Scientist: The target is hydrogenase-1 operon protein HyaF from Alphaproteobacteria: MSHKIFEAPPSDPKGLTTGLADAVIPEIASLLDDLIENGNEGAIDLRSLPMTDADRDALREKLGTGEVRATLEVAGTSTIEETAIRGVWWIRHEAGDGQIANEQIAITLLPDILRTHPDDLPQGRARLEELLNPSEPEETDL

The starting nanobody, numbered sequentially, is: DVQLQESGGGLVQAGGSLRLSCAASGSISSFYIVGWWRQAPGKEREFVARILKDGSTLLADSVKGRFTISIDSAENTLALQMNRLKPEDTAVYYCFAVDKDYYWGQGTQVTVSS

The predicted pose of the binder on its target:
Amino acid sequence: MSHKIFEAPPSDPKGLTTGLADAVIPEIASLLDDLIENGNEGAIDLRSLPMTDADRDALREKLGTGEVRATLEVAGTSTIEETAIRGVWWIRHEAGDGQIANEQIAITLLPDILRTHPDDLPQGRARLEELLNPSEPEETDL
Amino acid sequence: DVQLQESGGGLVQAGGSLRLSCAASGSISSFYIVGWWRQAPGKEREFVARILKDGSTLLADSVKGRFTISIDSAENTLALQMNRLKPEDTAVYYCFAVDKDYYWGQGTQVTVSS
């Protein structure tokens, strides 16, 4: 059933939908084709586009929600959300002061930010060793 | 490779009119979207108006009734007719266009004195 029920529009102090959400879809399709055909990953920098907040919301609605959502709390907050379109991800990074440092649509099998950095592996192994060979906890100073 | 160049900005008294033009190196009627954004000093960029490829137009509420957007296919230009200008219309006006890629002009200053 088509959805034709009128609803009051949300308050939108940040602008109108301009049609940009629809215009972004062909570029996403082209980047996804390139990933499929050539293995090339791509991205669309949303902060460089002429998007209102309403356009951003419309694009998010069009792309939908997939199965994966991740949050990284490292010097700010990064959210990584799979869209309903496999290979298409919404990534947003807020700096420690809450300013948005980056926002993009990534076209990839898996966003690299989700990978464990190889340089962290030796430290991980060392911490695991503490579980294998536990020692008495040091007394905590108050 | 598309280049956009704005012209027609300047200083005008409140209540006056200006007409901005945006020349494109490619066919302006071929874009999905062409339009105008503006940025006042110390403020974020603000949507002004756009035309879709099917010819439909949209203007921001703050300029509706005062501004008109059009394409001149013979001159291959996008125009913004600005009437009954107010001091709050003072800004740098940017032309933009969208096809598979996204293009911005360098901007033209509009100053409306009270």
């Amino acid at each position: 059933m088509s959805h034709k029920i009128f609803e009051a529009p949300p308050s939108d102090p940040k602008g109108l939908t301009t049609g940009l959400a629809d215009a972004v879809i062909p570029e996403i399709a082209s980047l996804l084709d390139d990933l499929i055909e050539n293995g090339n990953e791509g991205a669309i920098d949303l902060r460089s586009l002429p998007m209102t907040d309403a356009d951003r919301d419309a694009l998010r609605e069009k792309l939908g929600t997939g199965e994966v959502r991740a949050t990284l709390e490292v010097a700010g907050t990064s959210t990584i959300e799979e869209t309903a379109i496999r290979g298409v991800w919404w990534i947003r990074h807020e700096a420690g002061d809450g300013q948005i440092a980056n926002e993009q649509i990534a076209i990839t099998l898996l966003p690299d930010i989700l990978r464990t950095h190889p340089d962290d592996l030796p430290q991980g192994r060392a911490r695991l060793e503490e579980l294998l060979n536990p020692s008495e906890p040091e007394e905590t100073d108050l | 490779d598309v280049q956009l160049q704005e012209s027609g900005g300047g200083l005008v008294q409140a209540g006056g009119s200006l007409r901005l033009s945006c020349a494109a190196s490619g066919s302006i009627s071929s874009f999905y979207i062409v339009g105008w954004w503006r940025q006042a000093p110390g403020k974020e960029r603000e949507f002004v108006a756009r035309i879709l490829k099917d010819g439909s137009t949209l203007l921001a509420d703050s300029v509706k009734g005062r501004f008109t957007i059009s394409i001149d296919s013979a001159e291959n230009t996008l125009a913004l007719q600005m009437n009954r200008l107010k001091p709050e219309d003072t800004a740098v006006y940017y032309c933009f266009a969208v096809d598979k890629d996204y293009y911005w002009g360098q901007g033209t200053q509009v100053t409306v004195s009270s």

Colleague: Every structure and outcome here is computed, with no experimental confirmation.

Scientist: If the binder acquires K100F+Y102H in CDR3, which way does binding move?

Colleague: Upward, by prediction, making this variant the incumbent. K100 only grazes target E27, whereas F100 rests against target P26, a natural nonpolar partner. H102 keeps tyrosine's hydrogen bond to E27 and adds one to target S48. Either mutation could be responsible.

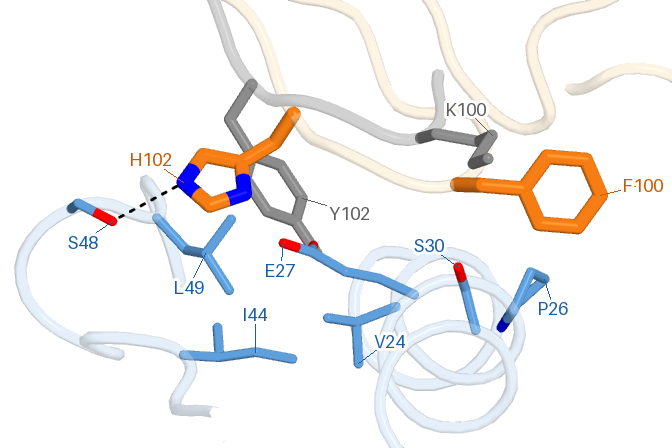
K100F+Y102H near target P26, E27, S48 and L49, with old side chains gray, new ones orange and target residues blue. Dashes in these pictures mark polar contacts in a single prediction; the description keeps to bonds found in a majority of the models.

Scientist: What consequence does D101R have?

Colleague: Predicted binding weakens, so the incumbent stays. In CDR3, D101 lies near the like charge of target E27. Arginine might seem the remedy, but it scarcely reaches E27 and forms no salt bridge.

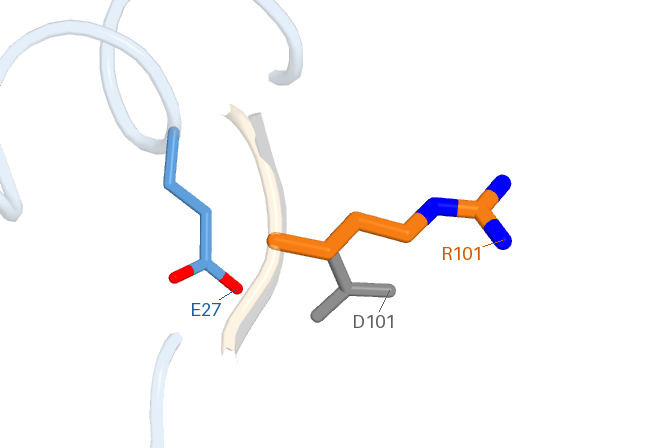
D101R beside target E27.

Scientist: Is R50G+D99G a help, a hindrance or neither?

Colleague: A large predicted hindrance, with no reliable placement on the target. The binder gives up R50, whose hydrogen bond links CDR2 to the backbone of target T18, and D99, which brushes target A23, P26 and E27. Losing that bond or loosening CDR3 could explain it.

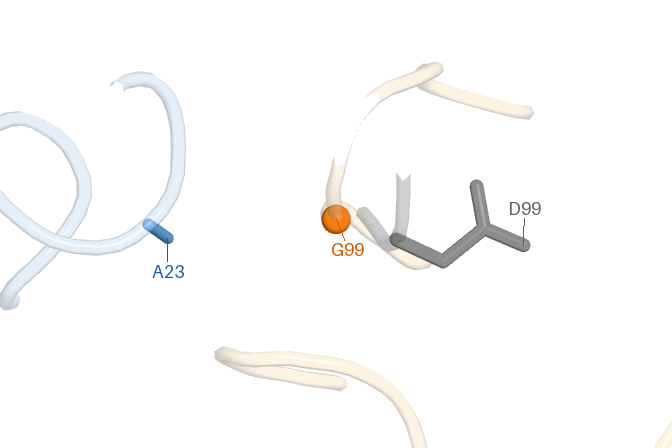
D99G near target A23, with the variant laid onto the earlier design's pose.

Scientist: Does the binder attach better after I33P?

Colleague: No, it is predicted to attach far less well, and its position becomes uncertain. I33 in CDR1 lies against target L20 and A23. Proline has less nonpolar reach and constrains the backbone, which may distort the loop.

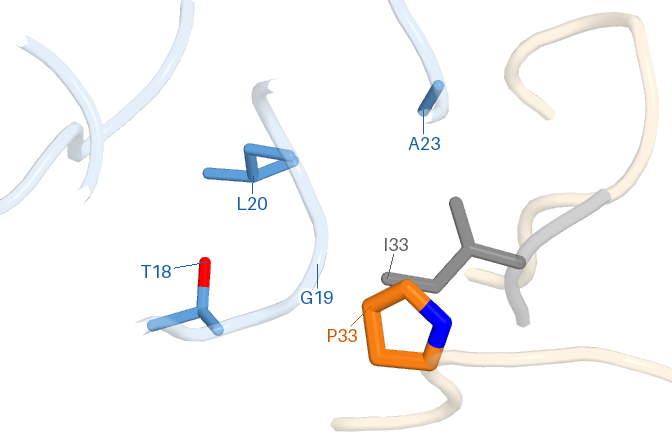
I33P near target T18, G19, L20 and A23.

Scientist: Suppose the incumbent gains L52Y+D101E. Where does binding go?

Colleague: Sharply downward in the prediction, with no dependable arrangement to inspect. L52 in CDR2 only skims target T18, and tyrosine may be too bulky there, while glutamate keeps a negative charge near target E27. Their effects cannot be separated.

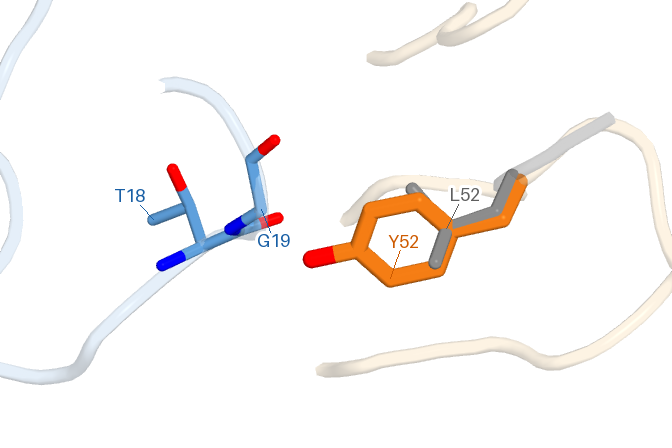
L52Y near target T18 and G19, with the variant laid onto the earlier design's pose.

Scientist: What does D101G do to binding?

Colleague: Predicted binding strengthens, and this becomes the incumbent. Glycine hardly meets target E27, but it removes the neighboring negative charge. Since arginine also removes that charge and fares worse, glycine's small size or backbone freedom probably matters too.

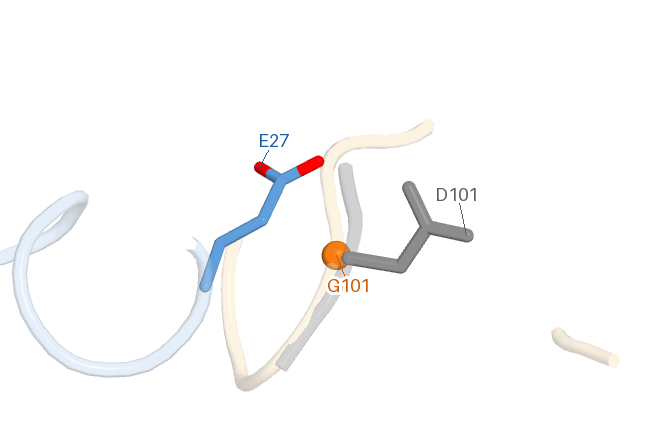
D101G beside target E27.

Scientist: What is your verdict on L52S+F100G?

Colleague: A major hindrance, as modelled. S52 loses leucine's light touch on target T18 and G19, and G100 has no ring to lay against target P26. Small gains elsewhere, including a hydrogen bond from binder W37 to the backbone of target P50, apparently cannot compensate.

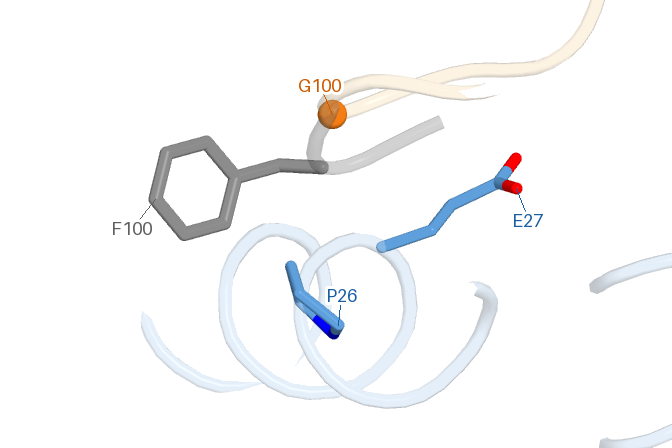
F100G near target P26 and E27.

Scientist: With Y32Q+L59Q, is attachment better than before?

Colleague: Yes, it is expected to be better, and both mutations join the incumbent. Q32 in CDR1 sits against target A23 and P26 as tyrosine does, and Q59 in CDR2 stays at the fringe of target L16. The contacts don't explain the gain or show which mutation supplies it.

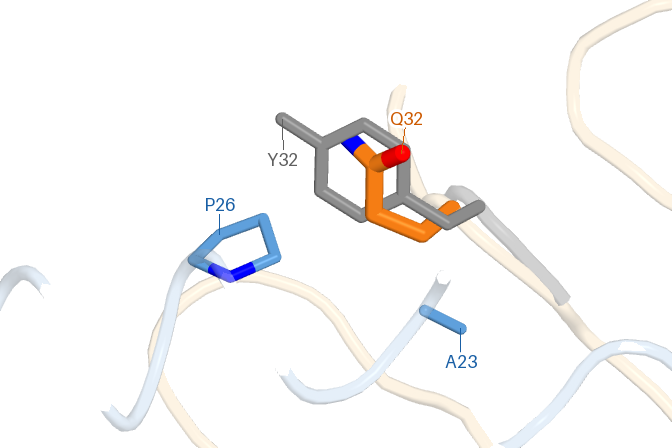
Y32Q beside target A23 and P26.

Scientist: If the incumbent reverts through H102Y, which direction does binding take?

Colleague: Steeply downward, the prediction says. Tyrosine still hydrogen-bonds to target E27 but loses target S48, and the bond from binder R45 to the backbone of target R47 also disappears. This mutation isolates histidine's value: its compact ring, with nitrogens that can donate or accept hydrogen bonds, seems suited to bridging E27 and S48.

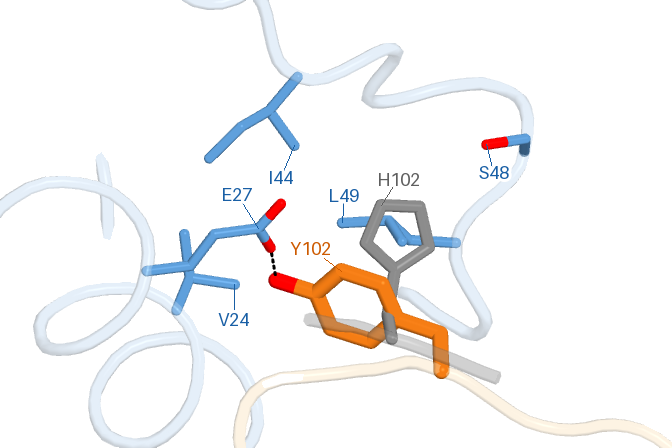
H102Y near target E27, S48 and L49.

Scientist: What follows from Q32E?

Colleague: Predicted binding is essentially unchanged, so the incumbent keeps Q32. Glutamate has nearly the same shape and lies against target A23 and P26 too, suggesting that this spot tolerates a negative charge.

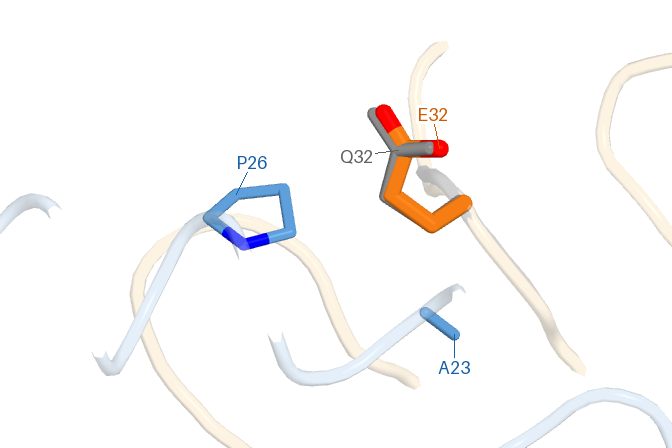
Q32E beside target A23 and P26.

Scientist: Does R50I+F100R help, hinder or do neither?

Colleague: It hinders greatly in the prediction, leaving no trustworthy binding position. Isoleucine cannot make arginine's hydrogen bond to the backbone of target T18, and R100 replaces the ring lying on target P26 and S30 with a flexible, charged chain. Either loss could be decisive.

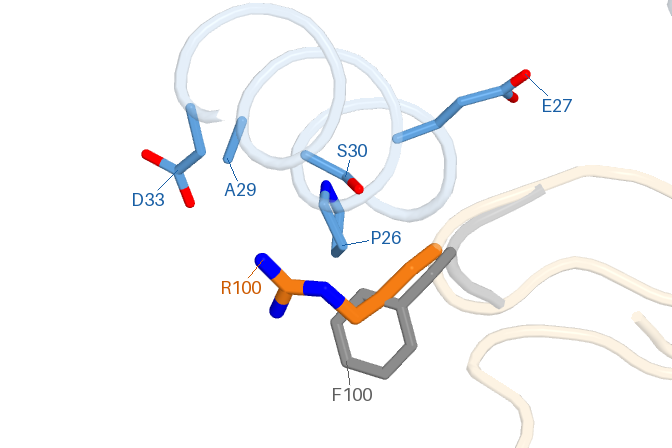
F100R near target P26, E27 and S30.

Scientist: Does L52D+F100Y improve attachment?

Colleague: No, modelled attachment is poorer. Y100 preserves the ring's contact with target P26 and S30, while D52 drops away from target T18 and G19. Binder W37 also loses target M51 and T52, and binder R45 loses its hydrogen bond. Aspartate is a plausible cause, but the added hydroxyl cannot be cleared.

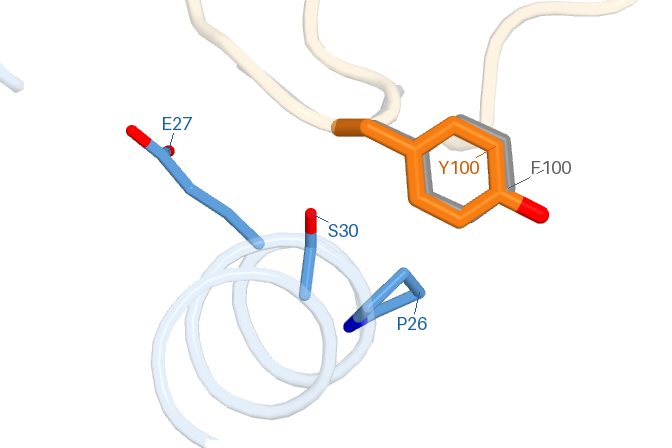
F100Y near target P26, E27 and S30.

Scientist: Imagine the incumbent with I33F. How does binding shift?

Colleague: Downward, most likely, by the prediction. Here I33 rests on target A23, and phenylalanine spreads onto target T18, G19 and L20 as well. Yet binder W37 loses target M51 and T52, and binder R45 no longer bonds to target R47. The larger ring may gain local contact by nudging the framework out of place.

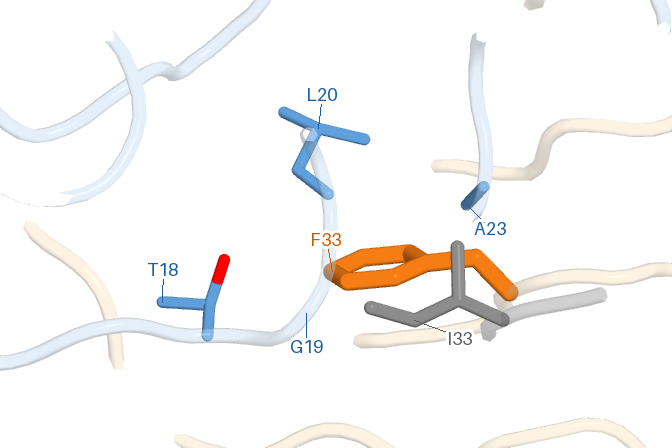
I33F near target T18, G19, L20 and A23.

Scientist: What effect does D99P+G101A have?

Colleague: Computed binding becomes much weaker. P99 loses aspartate's faint contact with target P26, A101 has no consistent partner, and binder H102 lets go of target S48. Both mutations restrict the backbone, so they may reshape CDR3 and misplace the histidine.

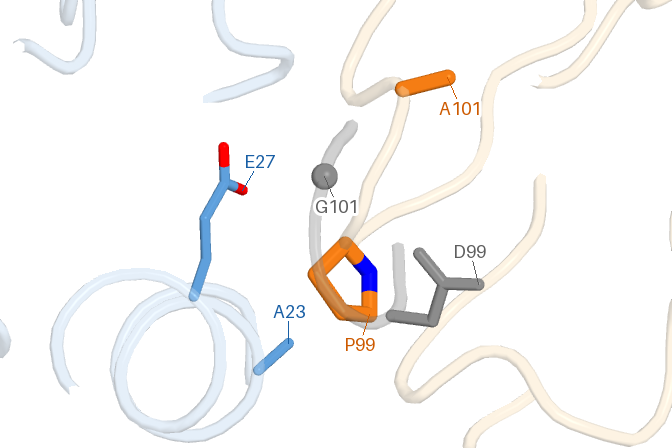
D99P+G101A near target A23 and E27.

Scientist: How do you judge G101S+H102D?

Colleague: A severe predicted hindrance, with no credible placement of the binder. Aspartate replaces the histidine linking target E27 and S48, and would probably repel E27. Serine may also cost the loop some freedom, so the blame cannot be assigned.

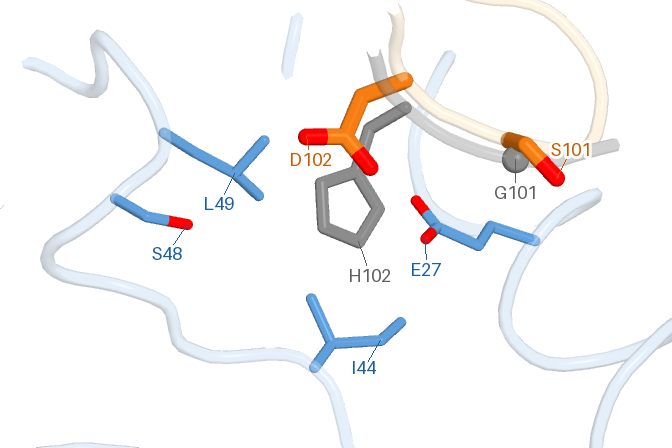
G101S+H102D near target E27, S48 and L49.

Scientist: Which design comes out best?

Colleague: The incumbent, Y32Q+L59Q+K100F+D101G+Y102H, has a confidently modelled interface and is predicted to bind far better than the start: DVQLQESGGGLVQAGGSLRLSCAASGSISSFQIVGWWRQAPGKEREFVARILKDGSTLQADSVKGRFTISIDSAENTLALQMNRLKPEDTAVYYCFAVDFGHYWGQGTQVTVSS

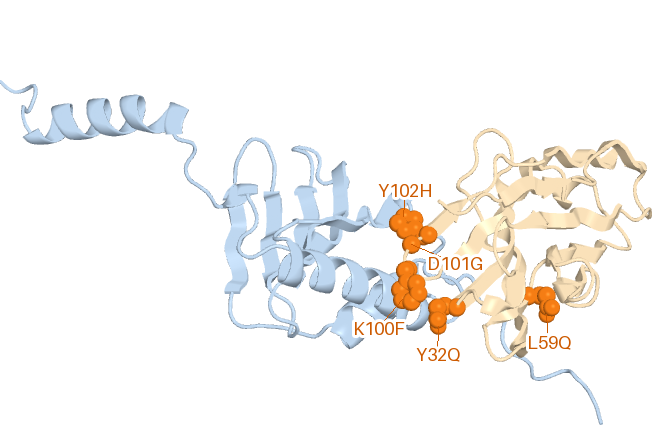
The final complex, with the target pale blue, the binder pale orange and side chains that differ from the start as orange spheres.

Scientist: What does this target want from a binder?

Colleague: The predictions most clearly favor histidine at binder position 102, bridging target E27 and S48, with glycine at 101 and isoleucine at 33 against target A23. They also support phenylalanine at 100 on target P26 and S30, and R50 bonding to target T18, though these change only in pairs. Position 32 accepts glutamine or glutamate.

Binder W37, F96, V98 and W104 supply nonpolar surface around target P50, F47 and L58 cover target T18, and R45 and W104 hydrogen-bond to the target backbone. None of these is varied, so their importance is inferred.

The predictions disfavor tyrosine at 102, charged side chains at 101, and proline or phenylalanine at 33. Less certainly, they argue against acid at 102 and against replacing L52 or D99.